Editing a minibinder against Campylobacter beta-lactamase

The target is a beta-lactamase from Campylobacter.

Target sequence: MRKIWILVAAVALANAAIDEVRLNACINKGDAASCEKTLAALEKSCSSGDALACYFSAEFYAKGLTGYKDGAKAFAIYKDACAAGSAESCYEESVFYLKGDIAPQSFELSGERLKKACELGSKRACDILELAK

Starting binder sequence: MSYEEALERIARASKEAAKRGDPELLGLLHAVVQLIAKKRGFTEYAKRLLRAINSLFLVAEGVLPEKVAEEAIKELEEIVRELS

Backbone model:
Amino acid sequence: MRKIWILVAAVALANAAIDEVRLNACINKGDAASCEKTLAALEKSCSSGDALACYFSAEFYAKGLTGYKDGAKAFAIYKDACAAGSAESCYEESVFYLKGDIAPQSFELSGERLKKACELGSKRACDILELAK
Amino acid sequence: MSYEEALERIARASKEAAKRGDPELLGLLHAVVQLIAKKRGFTEYAKRLLRAINSLFLVAEGVLPEKVAEEAIKELEEIVRELS
């Protein structure tokens, strides 16, 4: 259920400052100014303790939605959001341990974070782990 | 489910992930084998599977040549056949 449109709707519900028109312009039209304002609103909600807003702000840095990627910043946000209970942030943290470019490669840490993602409710993490159950 | 059944399922999933060129899934499948092997033992099948998946991961990342993937897929097929 976590498609780009579902993510867009969840962000709008999590932060009343993000209007639907601006979010649509960012995601579907690639409007850089709209993306910058959306990210700023997400970061404000993240600072207030909204783990879902943290996850989505990290997605902006990971995917370069404002025009540049910042994998190190994305990783730091995912890690903190995972610790705060964001299932999908735990999943993304697990992926960072696979490559070894930002975080030192560790399949053990990746596996632990994938397990935590499933325990917190990540369907995609649970589907992978189901192969071993 | 038995340990060998889990290894067989992961071998099949790894072959499919390799066909798609999906390094993220290959890496996560490797991580899952590590998780279960830590608990159930690093048997010869688990070690063979880990080596094959790691080779496929590196090919999908562009680090190793495609010929390595062909050999790793054959190894996965052998593992599946022997565990079936």

All structures and binding effects here are computed estimates that have not been tested by experiment.

Q: Does the binder edit E24D increase binding, decrease it or leave it unchanged?

A: Predicted binding falls sharply against the parent sequence, meaning the best design so far. In helix 2, E24 hydrogen-bonds to target Y91 and rests against V95. The shorter aspartate keeps V95 and forms a salt bridge with target K99, but loses the hydrogen bond, suggesting that glutamate's reach matters.

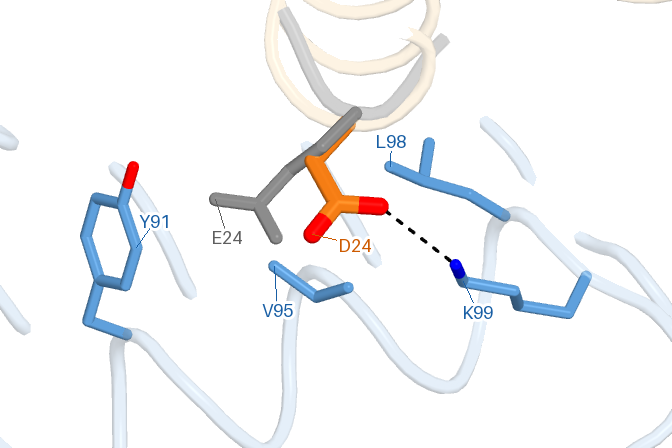
E24D near target Y91, V95, L98 and K99, with the old side chain gray, the new one orange and target residues blue. Only one of the repeated predictions is pictured each time, with dashes for its possible hydrogen bonds; the text follows the consensus of the predictions, so the two can differ.

Q: How would you characterise the effect of Y45K on binding?

A: Favourable: predicted binding improves, and K45 joins the parent sequence. Neither side chain at this helix 3 position touches the target steadily. Binder L28 trades target L114 for V95, but the contacts don't clearly explain the gain.

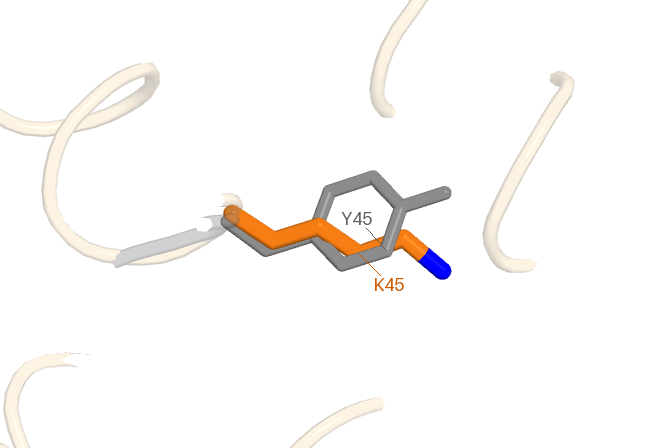
Y45K, with no target residue close enough to draw.

Q: Is the interaction likely to be reinforced by H30N?

A: No, it is predicted to be undermined. Both histidine and asparagine touch target F107 from helix 2, but the small amide may suit that aromatic neighbour less well than a ring does.

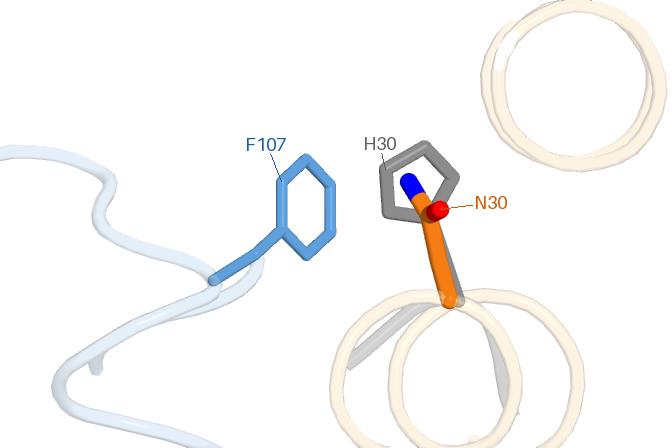
H30N beside target F107.

Q: Is the L25F variant worth pursuing for binding?

A: No, it is predicted to bind far worse. Phenylalanine keeps leucine's contact from helix 2 to target I128, while binder L28 loses target V95. The rigid, bulkier ring may fit poorly here.

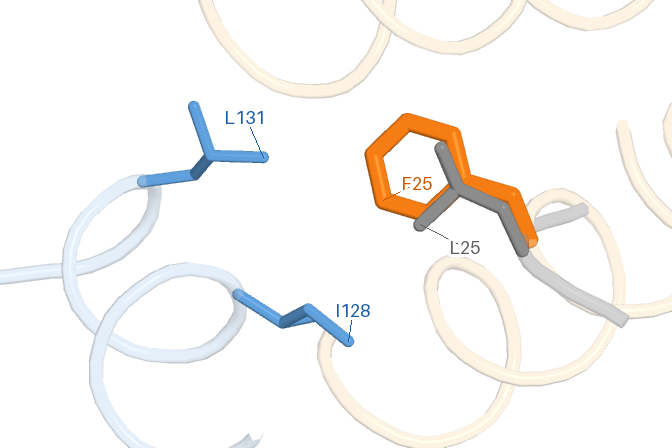
L25F near target I128 and L131.

Q: Would H30N and S55N together strengthen the binder's grip?

A: No, the predicted grip weakens. N30 still meets target F107, and position 55 in helix 3 has no lasting target contact before or after. H30N was unfavourable alone, and S55N does not rescue it.

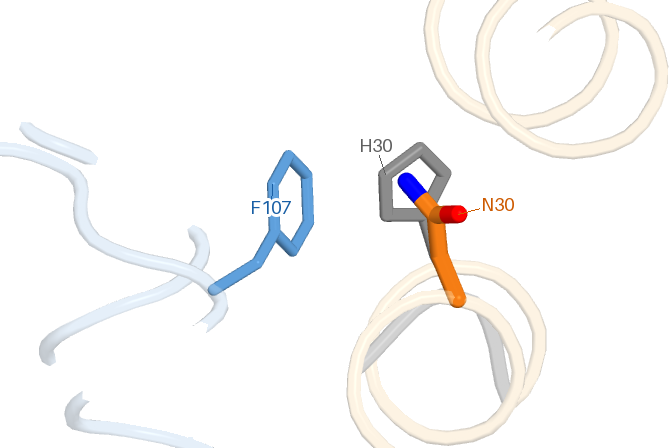
H30N, from the double edit, beside target F107.

Q: Is this binder improved by M1Y with A31R?

A: It appears not; predicted binding is far worse, with no reliable bound arrangement. The binder's terminal M1 had touched target K133, and A31 in helix 2 had nestled against target F107 and S110. Arginine may be too large for that space, though the edits are not separated.

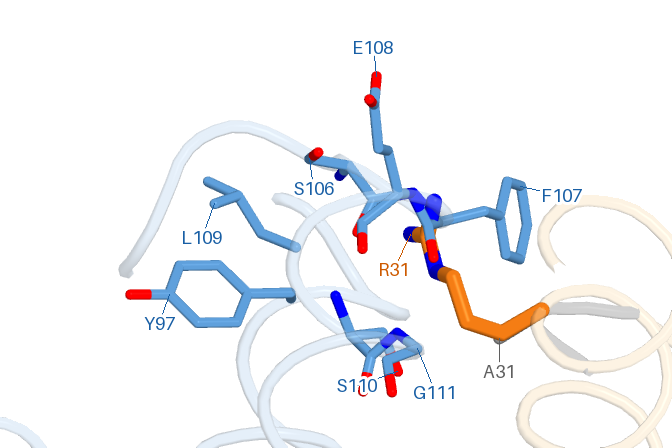
A31R laid onto the earlier design's pose, near target Y97 and S106 through G111.

Q: Do L35V and E61L together increase binding, decrease it or leave it unchanged?

A: Predicted binding decreases greatly. In helix 2, L35 touches target G111 and K115, whereas the shorter valine reaches only G111. In helix 3, E61 grazes target K99, and leucine makes no steady contact. Either edit could be responsible.

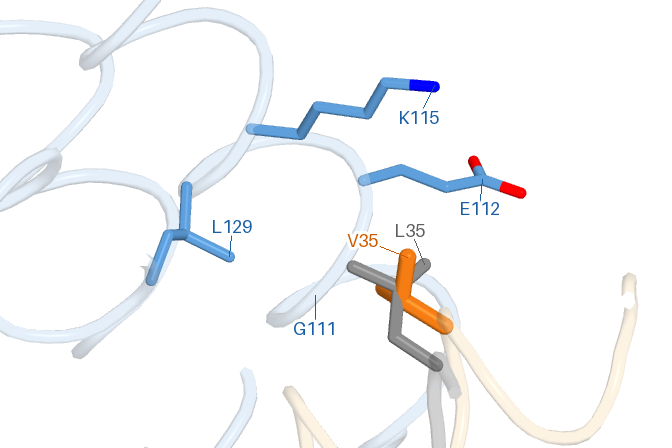
L35V near target G111, E112, K115 and L129.

Q: What is the effect of E24K on binding?

A: Very unfavourable: predicted binding suffers, and no trustworthy complex emerges. Lysine reverses the charge near target K99 and cannot accept a hydrogen bond from target Y91. Together with E24D, this suggests that the site needs both glutamate's length and its acidic tip.

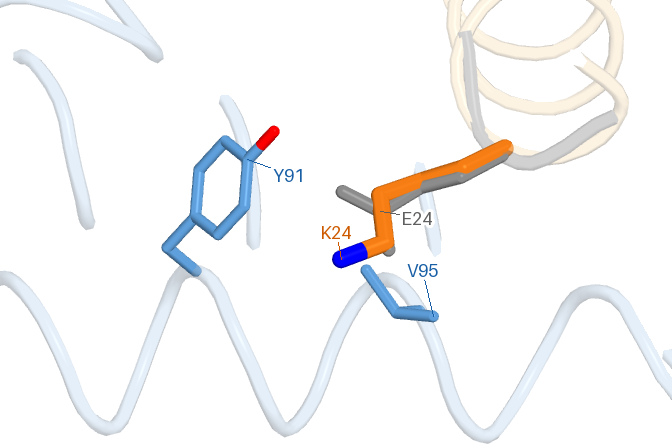
E24K near target Y91 and V95.

Q: Is L58A likely to reinforce the interaction?

A: No, the prediction leaves it about as it is, and L58 stays. Neither residue at this helix 3 position engages the target steadily, which may explain the tolerance.

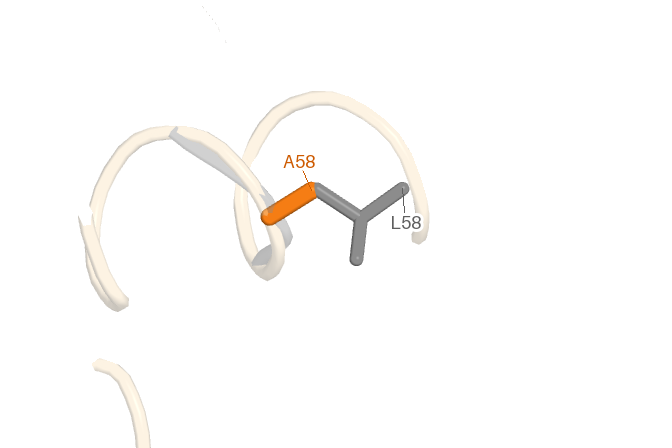
L58A, with no target residue within drawing range.

Q: For binding, is L28P worth pursuing?

A: No, predicted binding is far worse, and the binder finds no dependable placement. L28 lies against target Y91, V95, L98 and I128. Proline removes much of that hydrophobic bulk and, lacking a backbone NH, probably disrupts helix 2.

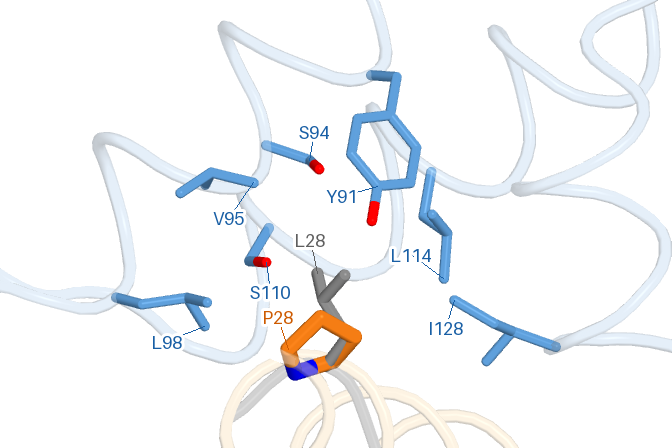
L28P laid onto the earlier design's pose, near target Y91, V95, L98, L114 and I128.

Q: Would L35M tighten the binder's hold?

A: No, the modelled hold weakens greatly. Like valine, methionine keeps target G111 but loses K115. Binder A31 and V32 also lose target S110 and L129, respectively, so leucine's shape may help seat helix 2.

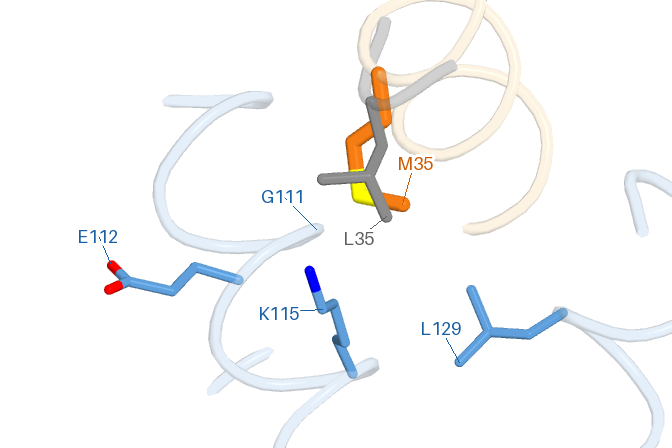
L35M near target G111, E112, K115 and L129.

Q: Does V32L improve this binder?

A: It appears not; predicted binding worsens sharply. From helix 2, valine touches target L129, while leucine also reaches I128 and A132. The extra contact may reflect crowding in a space that valine already fills.

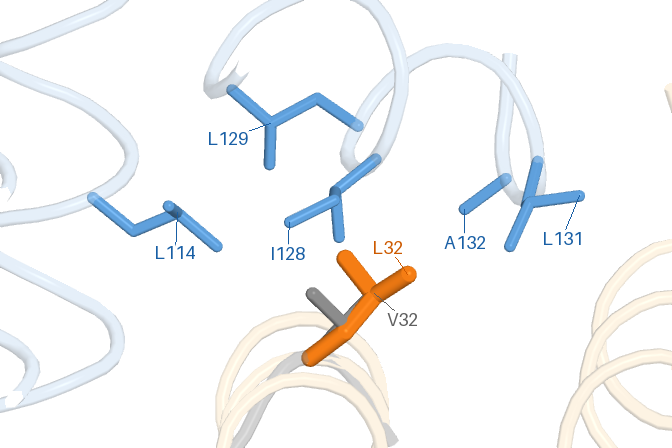
V32L near target L114, I128, L129, L131 and A132.

Q: Is binding increased, decreased or unchanged by P23A?

A: It is predicted to increase, and A23 enters the parent sequence. Neither residue holds a target contact, so the interface offers no direct explanation. Alanine may let the start of helix 2 settle better beside binder E24.

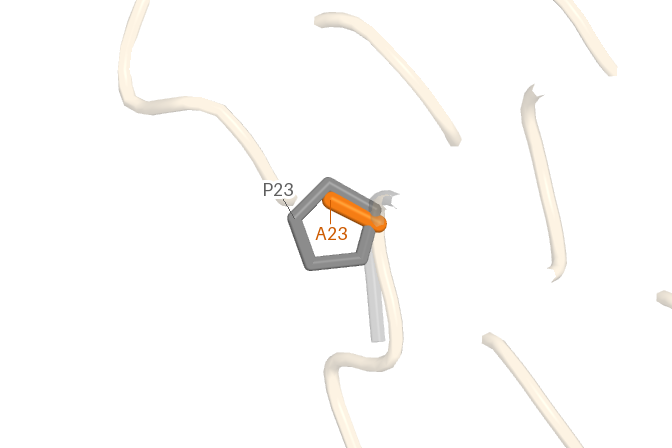
P23A, with no target residue near enough to show.

Q: How would you describe the combined effect of M1Q and L64E?

A: Favourable: modelled binding improves, and both are carried forward. At the binder's terminus, glutamine keeps target K133 but gives up A132, while loop position 64 has no steady target contact either way. In helix 1, binder R9 gains hydrogen bonds to the backbone of target L131 and K133, and binder I10 now meets L131. These may explain the gain, but neither edit can be credited alone.

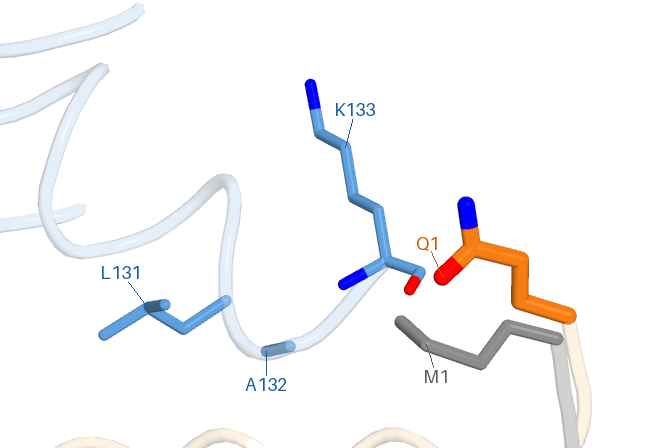
M1Q near target L131, A132 and K133.

Q: Are L25M and L28I together likely to reinforce the interaction?

A: No, they are predicted to undermine it badly. M25 retains target I128. I28 keeps target Y91, L114 and I128 but loses L98, and the salt bridge from binder K38 to target E108 disappears. Isoleucine's branching near the backbone may spoil the fit, although L25M could also contribute.

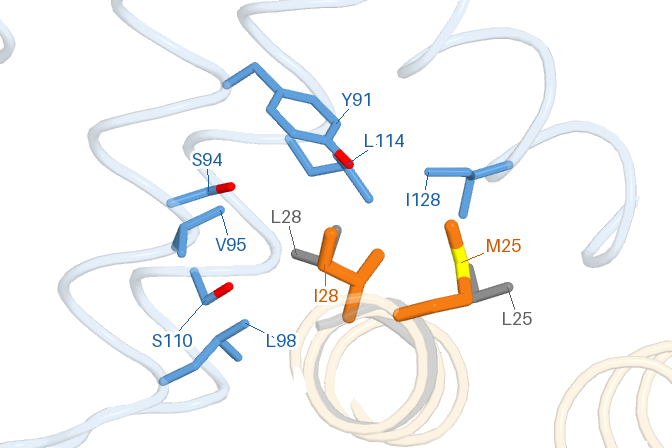
L28I and L25M near target Y91, V95, L98, L114 and I128.

Q: Is the A6L variant worth taking further?

A: No, it is expected to bind far worse. In helix 1, alanine sits against target A132. Leucine adds K133, but binder R9 and I10 stop packing against target L131, suggesting that the bulk props the helix away.

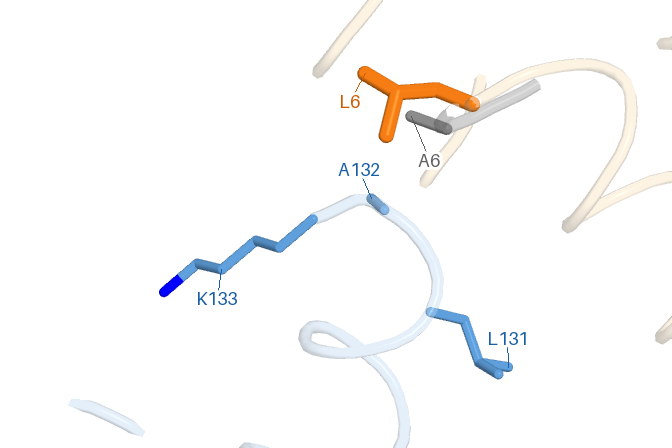
A6L near target L131, A132 and K133.

Q: Would Q34M strengthen the grip on the target?

A: No, predicted binding stays roughly where it was, and Q34 remains. This helix 2 glutamine only brushes target F107 and E108, and methionine only F107, probably too lightly for its hydrophobicity to help.

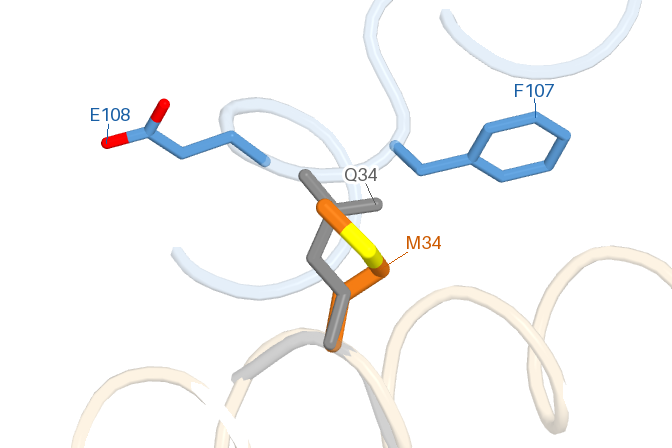
Q34M near target F107 and E108.

Q: Is the binder improved by H30W?

A: It appears not; predicted binding drops steeply. Tryptophan still meets target F107, but binder A31 loses that contact, binder E24 loses its hydrogen bond to target Y91, and binder Q1 leaves target K133. With asparagine also unfavourable, histidine's modest ring seems the best fit of those tried.

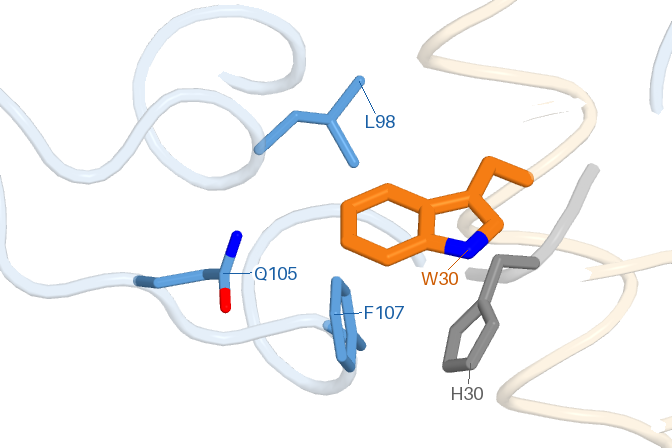
H30W near target L98, Q105 and F107.

The best design overall carries M1Q, P23A, Y45K and L64E. It is predicted to bind far better than the starting binder, with a confidently modelled interface.

Final binder sequence: QSYEEALERIARASKEAAKRGDAELLGLLHAVVQLIAKKRGFTEKAKRLLRAINSLFLVAEGVEPEKVAEEAIKELEEIVRELS

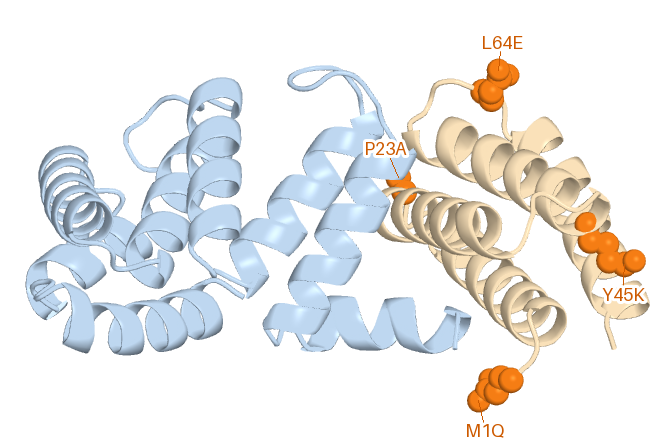
The final complex, with the target pale blue, the binder pale orange and side chains that differ from the start as orange spheres.

The predictions favour a closely fitted helix 2 against this target's largely hydrophobic, helical surface. Binder L28 is central, meeting target Y91, L98, L114 and I128, supported by leucine at 25 against I128 and compact valine at 32 against L129. Position 24 favours glutamate, long enough to hydrogen-bond to target Y91. Target F107 is suited by histidine at binder position 30 and probably a small residue at 31. Leucine is also preferred at 35, although it makes no steady contact in the final model.

Around that core, small binder A6 and hydrophobic I36 meet target A132, binder R9 bonds to the target's terminal backbone, binder K38 pairs with target E108, and binder F57 covers target L98 and F107. The predictions argue against extra bulk at 6, 25, 30 and 32, proline at 28, and a shorter or positive side chain at 24. They favour preserving the core and exploring the binder's terminus and positions outside the interface, where the retained edits lie.